The target is a DUF6894 domain-containing protein from Rhizobium, possibly just one domain of it. The site combines a helical face, where hydrophobic and charged side chains mix, with neighboring strands and loops. The binder is a nanobody.

Target sequence: MSTVARYVFNLITPSGGVNDFAKAYYPSLDDARAEALLVAQELMSRAANQGRDVSSYYIEICNEERRTLSVVTFKQACD

Starting nanobody: QVQLVESGGALVQPGGSLRLSCAASGFTFDDLGMRWYRQAPGKEREWVATIAAETGHGAYEDSVKGRFTISRDDARNTVYLQMNSLKPEDTAVYYCAKLTFDWSTVLLVDSWGQGTQVTVSS

A model of the two together, with the target as the first chain:
């Protein structure tokens, strides 16, 4: 039973920065997506408190071969 | 640089409870949240729970929902994992991790502790 998979998360910004974080196994893509959404919401809240605009940021959720499985945009995280 | 120290791991019987602690120090960037992962013998490190830094909302992997609770104490810079109704399959080394954001480099920084052993055995 291989119900869990390792996900790679990339933060994409206009400057082209790419960050891998939380290289770990999650039970599903939905769980990985929930983590990415939470990160986006927290960063947007911090950015708003500092007068920074991060609405163009997004997180790619990829498999280990770097194929994109899902995208979480900061606009979507903003309601 | 962020340092994370996990504690509270022990040997317990099935049905028992433990509270893990993760004390954080040394961080200089915006804190986005704390997470617990676990690694059972012969398995990969798997996500368990996350608590958001500002909102305090917790999210949990399905097999621990209703049994585990993640919480934090900002005054102590410590995050807890309350584990109830423990099962043998919860046996693992438990790691905490902290995610911070560095505005100057526009990078997420993922920092990990060294882990604490939890063993659930009759």
């Amino acid at each position: 039973m291989s119900t869990v998979a390792r996900y790679v998360f990339n933060l994409i910004t206009p400057s082209g920065g790419v960050n891998d974080f939380a290289k770990a196994y999650y039970p599903s893509l939905d769980d990985a997506r929930a983590e990415a959404l939470l990160v986006a919401q927290e960063l947007m809240s911090r950015a708003a408190n500092q007068g920074r605009d991060v609405s163009s940021y997004y997180i790619e959720i990829c498999n280990e071969e770097r194929r994109t499985l899902s995208v979480v945009t900061f606009k979507q995280a903003c309601d | 640089q962020v340092q994370l120290v996990e504690s509270g791991g022990a040997l317990v019987q099935p049905g028992g409870s433990l509270r893990l602690s993760c004390a954080a120090s040394g961080f200089t960037f915006d804190d986005l949240g704390m997470r617990w992962y676990r690694q059972a013998p012969g398995k990969e490190r798997e996500w368990v729970a996350t608590i958001a830094a500002e909102t305090g909302h917790g999210a949990y992997e399905d097999s621990v929902k209703g049994r585990f609770t993640i919480s934090r104490d900002d005054a102590r810079n410590t995050v807890y994992l309350q584990m109830n109704s423990l099962k043998p399959e919860d046996t693992a080394v438990y790691y905490c991790a902290k995610l911070t954001f560095d505005w100057s480099t526009v990078l997420l920084v993922d920092s990990w502790g060294q882990g604490t052993q939890v063993t659930v055995s009759s």

Nothing here is measured: every structure and every effect on binding is predicted. Each design is compared with the parent, meaning the best design so far.

## Design 1: E54V

Glu54 in CDR2 hydrogen-bonds to target Ser45 and Asn49, and through its backbone to target Glu42, despite their like charges. With valine, predicted binding deteriorates sharply. No reliable complex emerges, but losing the polar bonds probably costs more than removing the repulsion saves.

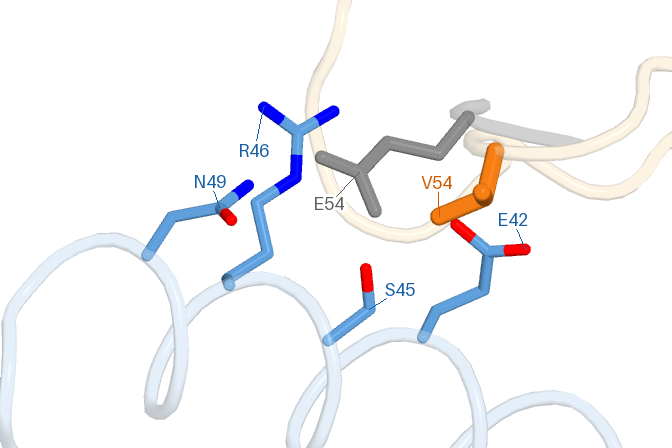
E54V overlaid on the parent's pose, with the old side chain gray, the new one orange, and target Glu42, Ser45, Arg46 and Asn49 blue. Throughout, dashed lines are the polar contacts of just the one model drawn; a bond that most other predictions lack is treated as absent in the text.

## Design 2: L32H

Leu32 in CDR1 rests against Glu42 and Leu43 on the target helix. L32H is predicted to be strongly affinity-lowering. The variant's placement is uncertain, though a flat, polar ring is plausibly a poor substitute in a hydrophobic contact.

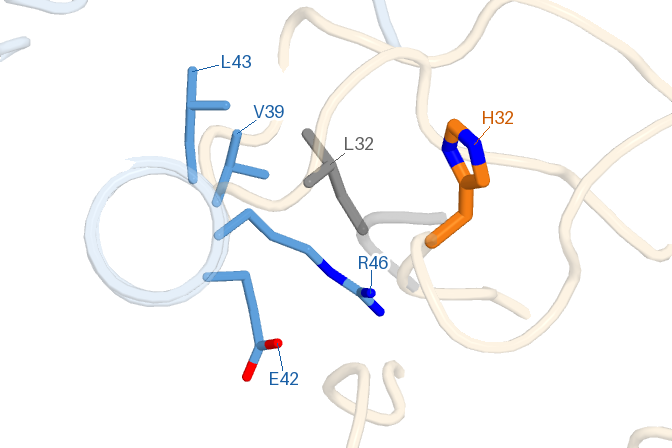
L32H on the parent's pose, with target Val39, Glu42, Leu43 and Arg46.

## Design 3: H57W

His57 in CDR2 only grazes target Leu38. The computed effect of tryptophan on binding is unfavorable. There are no dependable new contacts to inspect, and the light original one does not explain the loss.

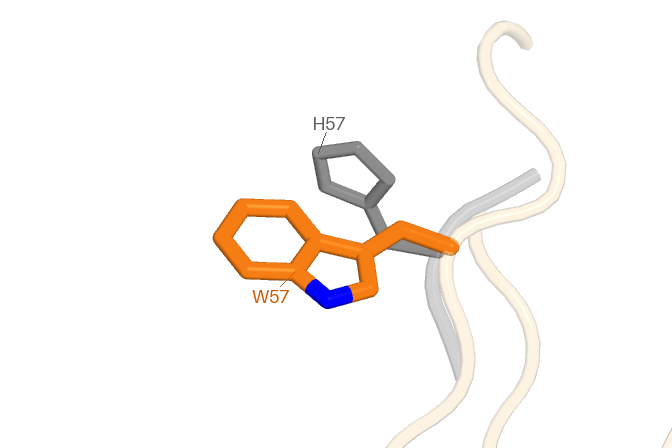
H57W on the parent's pose, with no target residue near enough to draw.

## Design 4: L32M

Methionine replaces the CDR1 leucine lying against target Glu42 and Leu43. This variant is expected to bind far less tightly than the parent, and it cannot be positioned with confidence. Together with histidine, this suggests that leucine's branched shape matters beyond hydrophobicity alone.

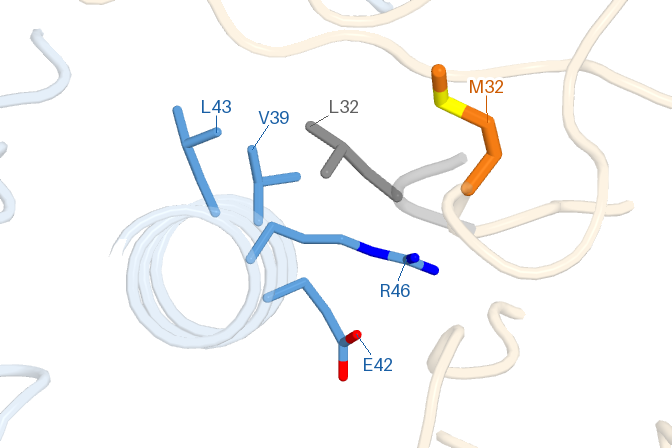
L32M on the parent's pose, beside target Val39, Glu42, Leu43 and Arg46.

## Design 5: L99F

Leu99 in CDR3 touches both Phe21 on a target strand and Val39 on the helix. L99F makes the nanobody bind much worse in the prediction. The bound geometry is unresolved; a larger, rigid ring may not fit between those two surfaces.

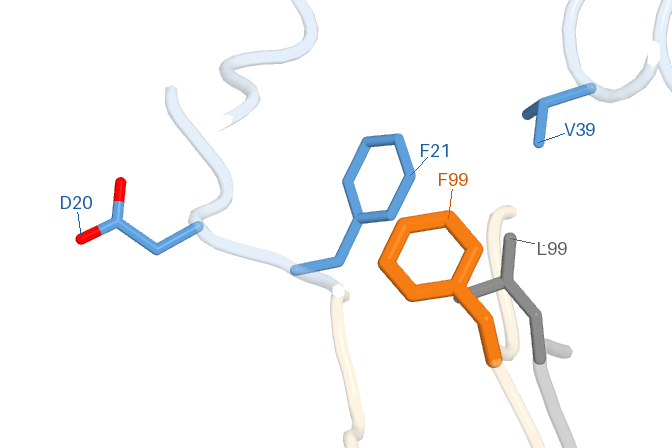
L99F on the parent's pose, with target Asp20, Phe21 and Val39.

## Design 6: A53S/L108Y

Ala53 in CDR2 brushes target Glu42 and Arg46. Leu108 in CDR3 contacts target Leu11 and Phe21, and its backbone hydrogen-bonds to target Asn19. After both mutations, predicted binding improves, and this becomes the parent.

Ser53 keeps the same light contacts, while Tyr108 lies against target Phe21 and Ala22. Binder Trp47 gains packing and a hydrogen bond with target Glu35, and binder Ala59 meets target Leu38. In exchange, binder Tyr37 and Arg45 lose hydrogen bonds to target Tyr26 and Tyr25, respectively, and binder Leu99 loses its packing with target Phe21. The nanobody may be settling toward the helix, but neither mutation can be credited alone.

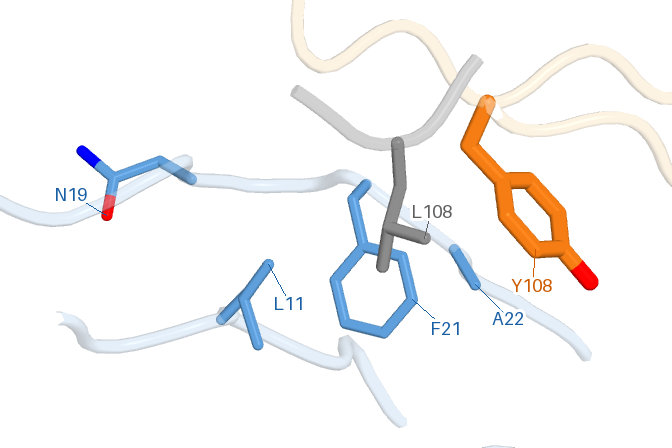
L108Y with target Leu11, Asn19, Phe21 and Ala22.

## Design 7: H57G

In the new parent, His57 lightly touches target Leu38 and Gln41. H57G is modelled as strongly affinity-lowering, with no trustworthy complex. Since tryptophan also loses, histidine may help shape CDR2 in a way that neither a bulkier ring nor flexible glycine can.

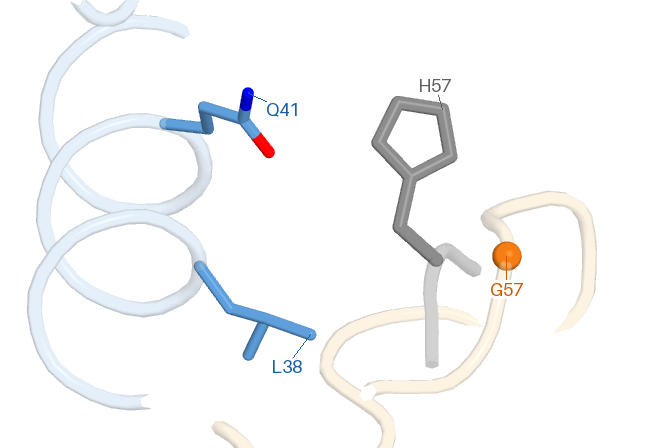
H57G on the parent's pose, with target Leu38 and Gln41.

## Design 8: A52N

Ala52 in CDR2 nestles against target Leu38 and Glu42. The predicted effect of asparagine on binding is very unfavorable. Its contacts cannot be assigned, but a space suited to a methyl group likely has little room for a polar amide.

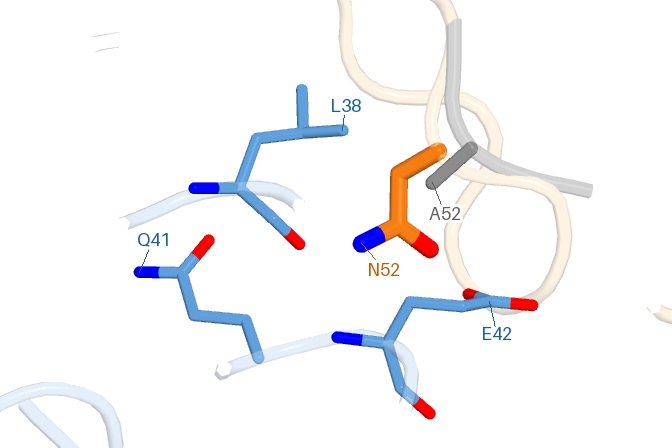
A52N on the parent's pose, with target Leu38, Gln41 and Glu42.

## Design 9: E54W/Y108N

Binder Glu54 now lies along target Arg46 and hydrogen-bonds to its backbone, as well as to target Glu42 and Asn49. Binder Tyr108 contacts target Phe21 and Ala22. The double variant is predicted to bind far less tightly than the parent, and its orientation is unclear. Lost polar bonds, lost aromatic packing or both could be responsible.

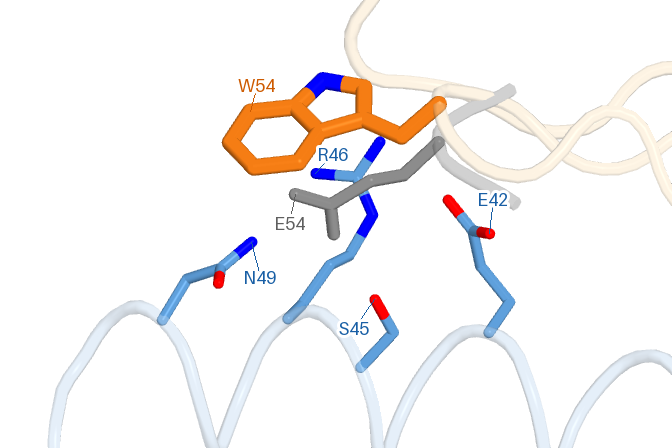
E54W on the parent's pose, with target Glu42, Ser45, Arg46 and Asn49.

## Design 10: A59M/V106T

Ala59 in CDR2 sits against target Leu38, and Val106 in CDR3 against target Val18. Together, the mutations make computed binding much worse, leaving no reliable structure. Methionine may crowd the helix, or threonine may weaken a nonpolar contact; the effects cannot be separated.

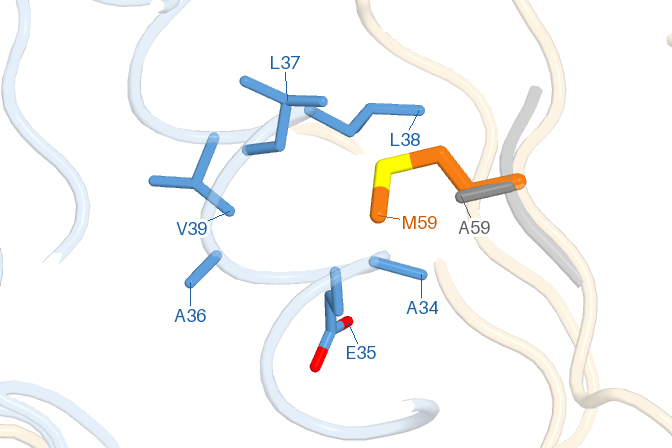
A59M on the parent's pose, with target Ala34 through Val39.

## Design 11: T50L

Thr50 in CDR2 touches target Glu35 and Leu38 and hydrogen-bonds to the glutamate. Predicted binding deteriorates greatly after T50L. The new contacts are uncertain, but leucine removes the hydroxyl and adds bulk, probably leaving the target's carboxylate crowded and short of a partner.

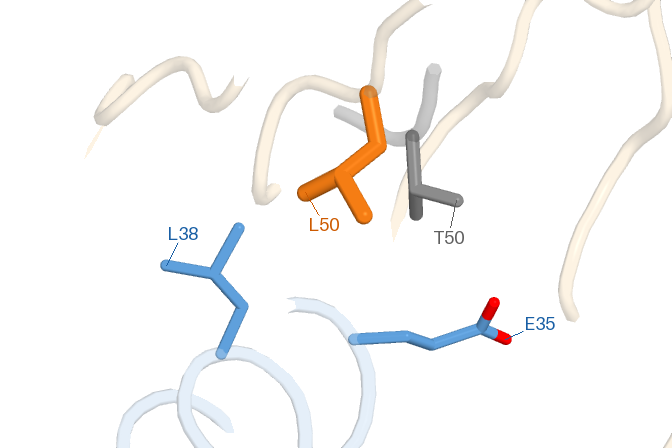
T50L with target Glu35 and Leu38.

## Design 12: E54I

Isoleucine replaces the CDR2 glutamate that bonds to target Glu42, Arg46 and Asn49. The prediction marks E54I as strongly affinity-lowering and offers no convincing pose. Like valine, isoleucine cannot form side-chain hydrogen bonds, which likely matter here.

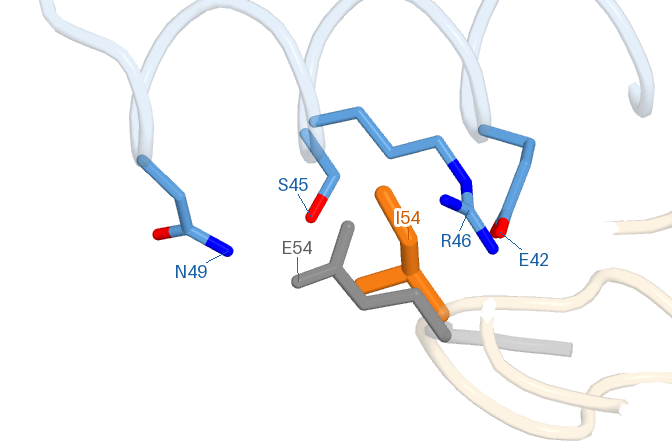
E54I on the parent's pose, with target Glu42, Ser45, Arg46 and Asn49.

## Design 13: S104G

Ser104 in CDR3 has no persistent contact with the target. The computed effect of glycine on binding is favorable, so the mutation is carried forward.

Gly104 makes no steady contact either, but binder Arg35 gains hydrogen bonds to target Tyr26 and the backbone of target Lys23. Glycine may let CDR3 turn more comfortably, although the local contacts do not explain the gain.

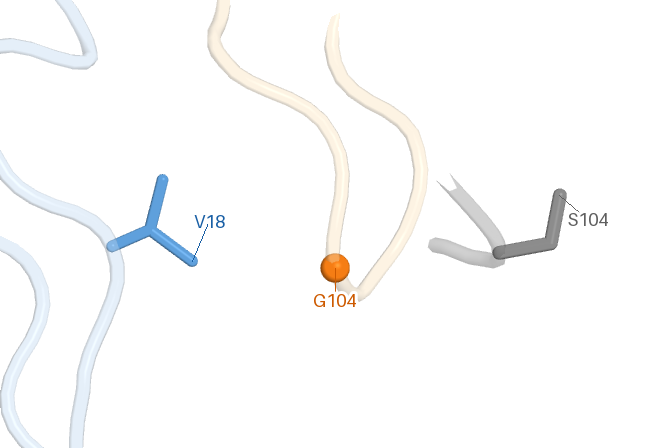
S104G near target Val18, with the previous binder overlaid on the new pose.

## Design 14: G33L

Gly33 in CDR1 does not consistently touch the target. The G33L variant is expected to bind more tightly than the parent, and takes its place. Leu33 just reaches target Glu35 and Val39. It may fill a little empty space or stiffen CDR1, but such light contacts leave the reason open.

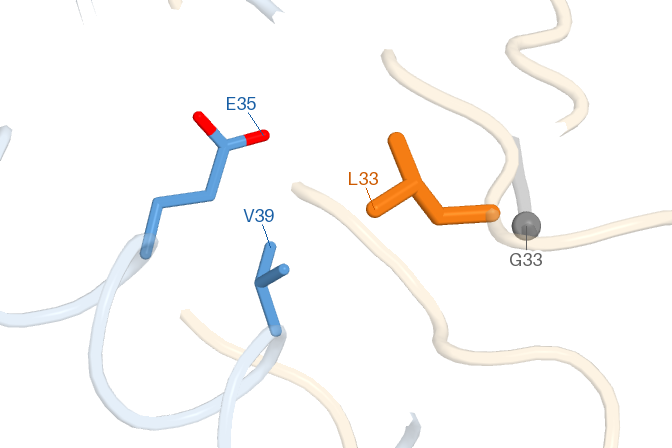
G33L with target Glu35 and Val39.

## Design 15: R35K

Binder Arg35 forms a salt bridge with target Glu35 and hydrogen-bonds to the target's Tyr26 and Lys23 backbone. R35K makes predicted binding worse.

Lysine keeps the salt bridge but loses the hydrogen bonds, while binder Tyr108 picks up packing against target Phe21. Charge alone seems insufficient: arginine's broad guanidinium group can engage helix and strand together.

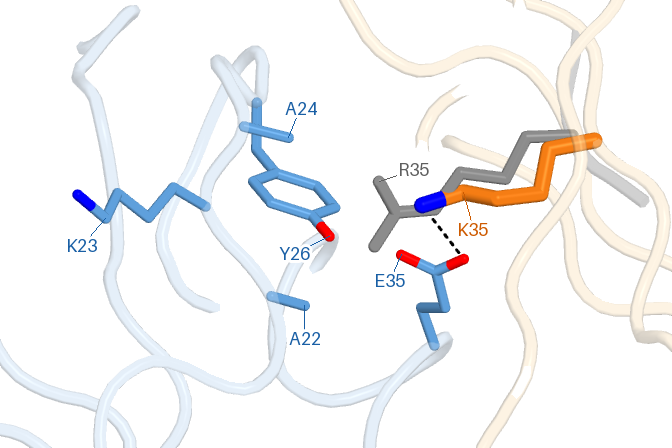
R35K with target Ala22, Lys23, Ala24, Tyr26 and Glu35.

## Design 16: L32Q/W103M

Binder Leu32 contacts target Glu42, Leu43 and Arg46. Trp103 in CDR3 sits among target Leu43, Ala47, Arg52, Val54 and Tyr57 and hydrogen-bonds to target Gln50. With both replaced, modelled binding deteriorates.

Gln32 merely skims target Arg46, and Met103 target Gln50 and Arg52. Binder Leu33 and Glu54 gain contacts with target Glu42 and Ser45, respectively. However, binder Arg35 and Thr55 lose hydrogen bonds to target Lys23 and Glu42, and binder Phe101 comes off target Leu11. Reduced hydrophobic packing is the likely cause, with each mutation's share unknown.

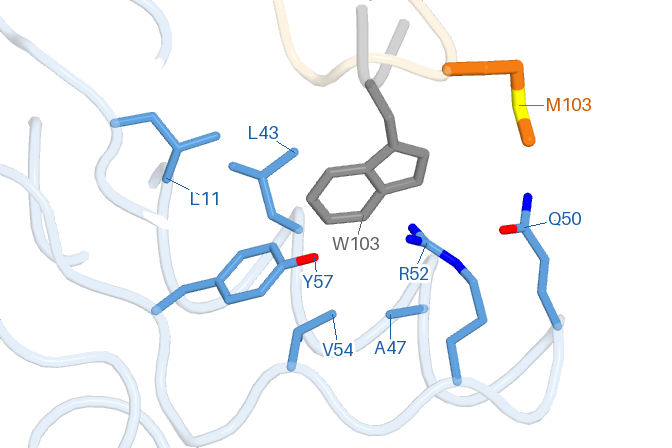
W103M with target Leu11, Leu43, Ala47, Gln50, Arg52, Val54 and Tyr57.

## Design 17: R35E

Glutamate replaces the binder arginine that links target Lys23, Tyr26 and Glu35. R35E is predicted to be strongly affinity-lowering. No well-defined complex results, plausibly because the mutation removes the hydrogen-bond donors and turns the salt bridge that lysine preserves into a repulsion.

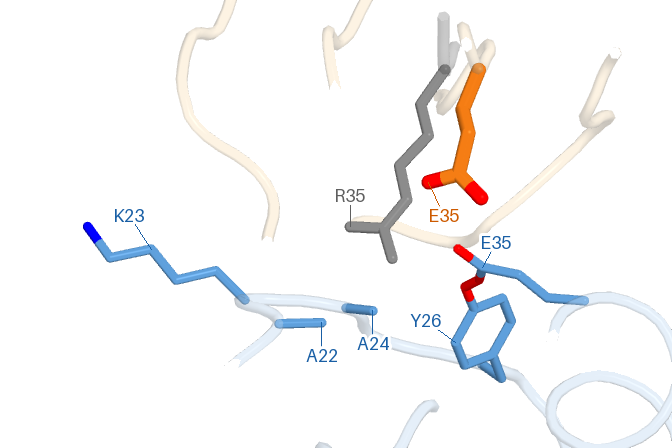
R35E with target Ala22, Lys23, Ala24, Tyr26 and Glu35.

## Design 18: E54I/T55G

Binder Glu54 engages target Glu42, Arg46 and Asn49, while its neighbor Thr55 holds target Glu42 through backbone and side-chain hydrogen bonds. The pair's predicted effect on binding is very unfavorable, and the docking is uncertain. E54I alone causes a large drop in an earlier parent, so it could account for this one without any contribution from T55G.

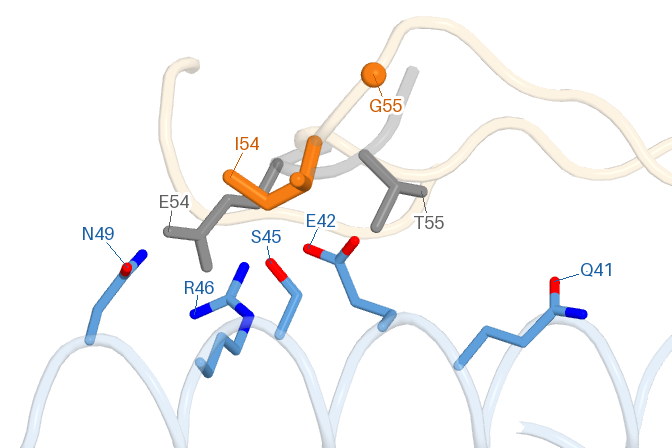
E54I/T55G on the parent's pose, with target Gln41, Glu42, Ser45, Arg46 and Asn49.

## What the target wants

The best overall is design 14, which carries G33L/A53S/S104G/L108Y and is predicted to bind far better than the start.

Final nanobody: QVQLVESGGALVQPGGSLRLSCAASGFTFDDLLMRWYRQAPGKEREWVATIASETGHGAYEDSVKGRFTISRDDARNTVYLQMNSLKPEDTAVYYCAKLTFDWGTVLYVDSWGQGTQVTVSS

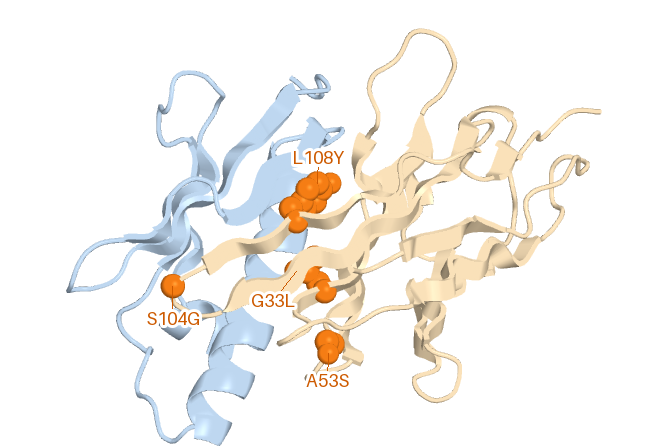
The final complex, with the target pale blue, the binder pale orange and the side chains that differ from the start as orange spheres.

The predictions favor hydrogen-bond donors around target Glu35: arginine at binder position 35, which also reaches the strand, and threonine at 50. Farther along the helix, they favor a branched leucine at binder position 32, a small alanine at 52 and glutamate at 54, even beside the acidic target Glu42. Histidine is preferred at 57 despite its light contacts.

Binder Phe101 and Trp103 cover the hydrophobic patch around target Leu43, binder Thr55 bonds to target Glu42, and framework Trp47 joins strand to helix, though none is tested alone. At positions with little contact, the predictions favor leucine at binder position 33 and glycine at 104. Ser53 and Tyr108 are supported only as a pair.

On the binder, the predictions argue against extra bulk at 50, 52, 57 and 99, glycine at 57, histidine or methionine at 32, hydrophobic replacements at 54, and lysine or especially glutamate at 35.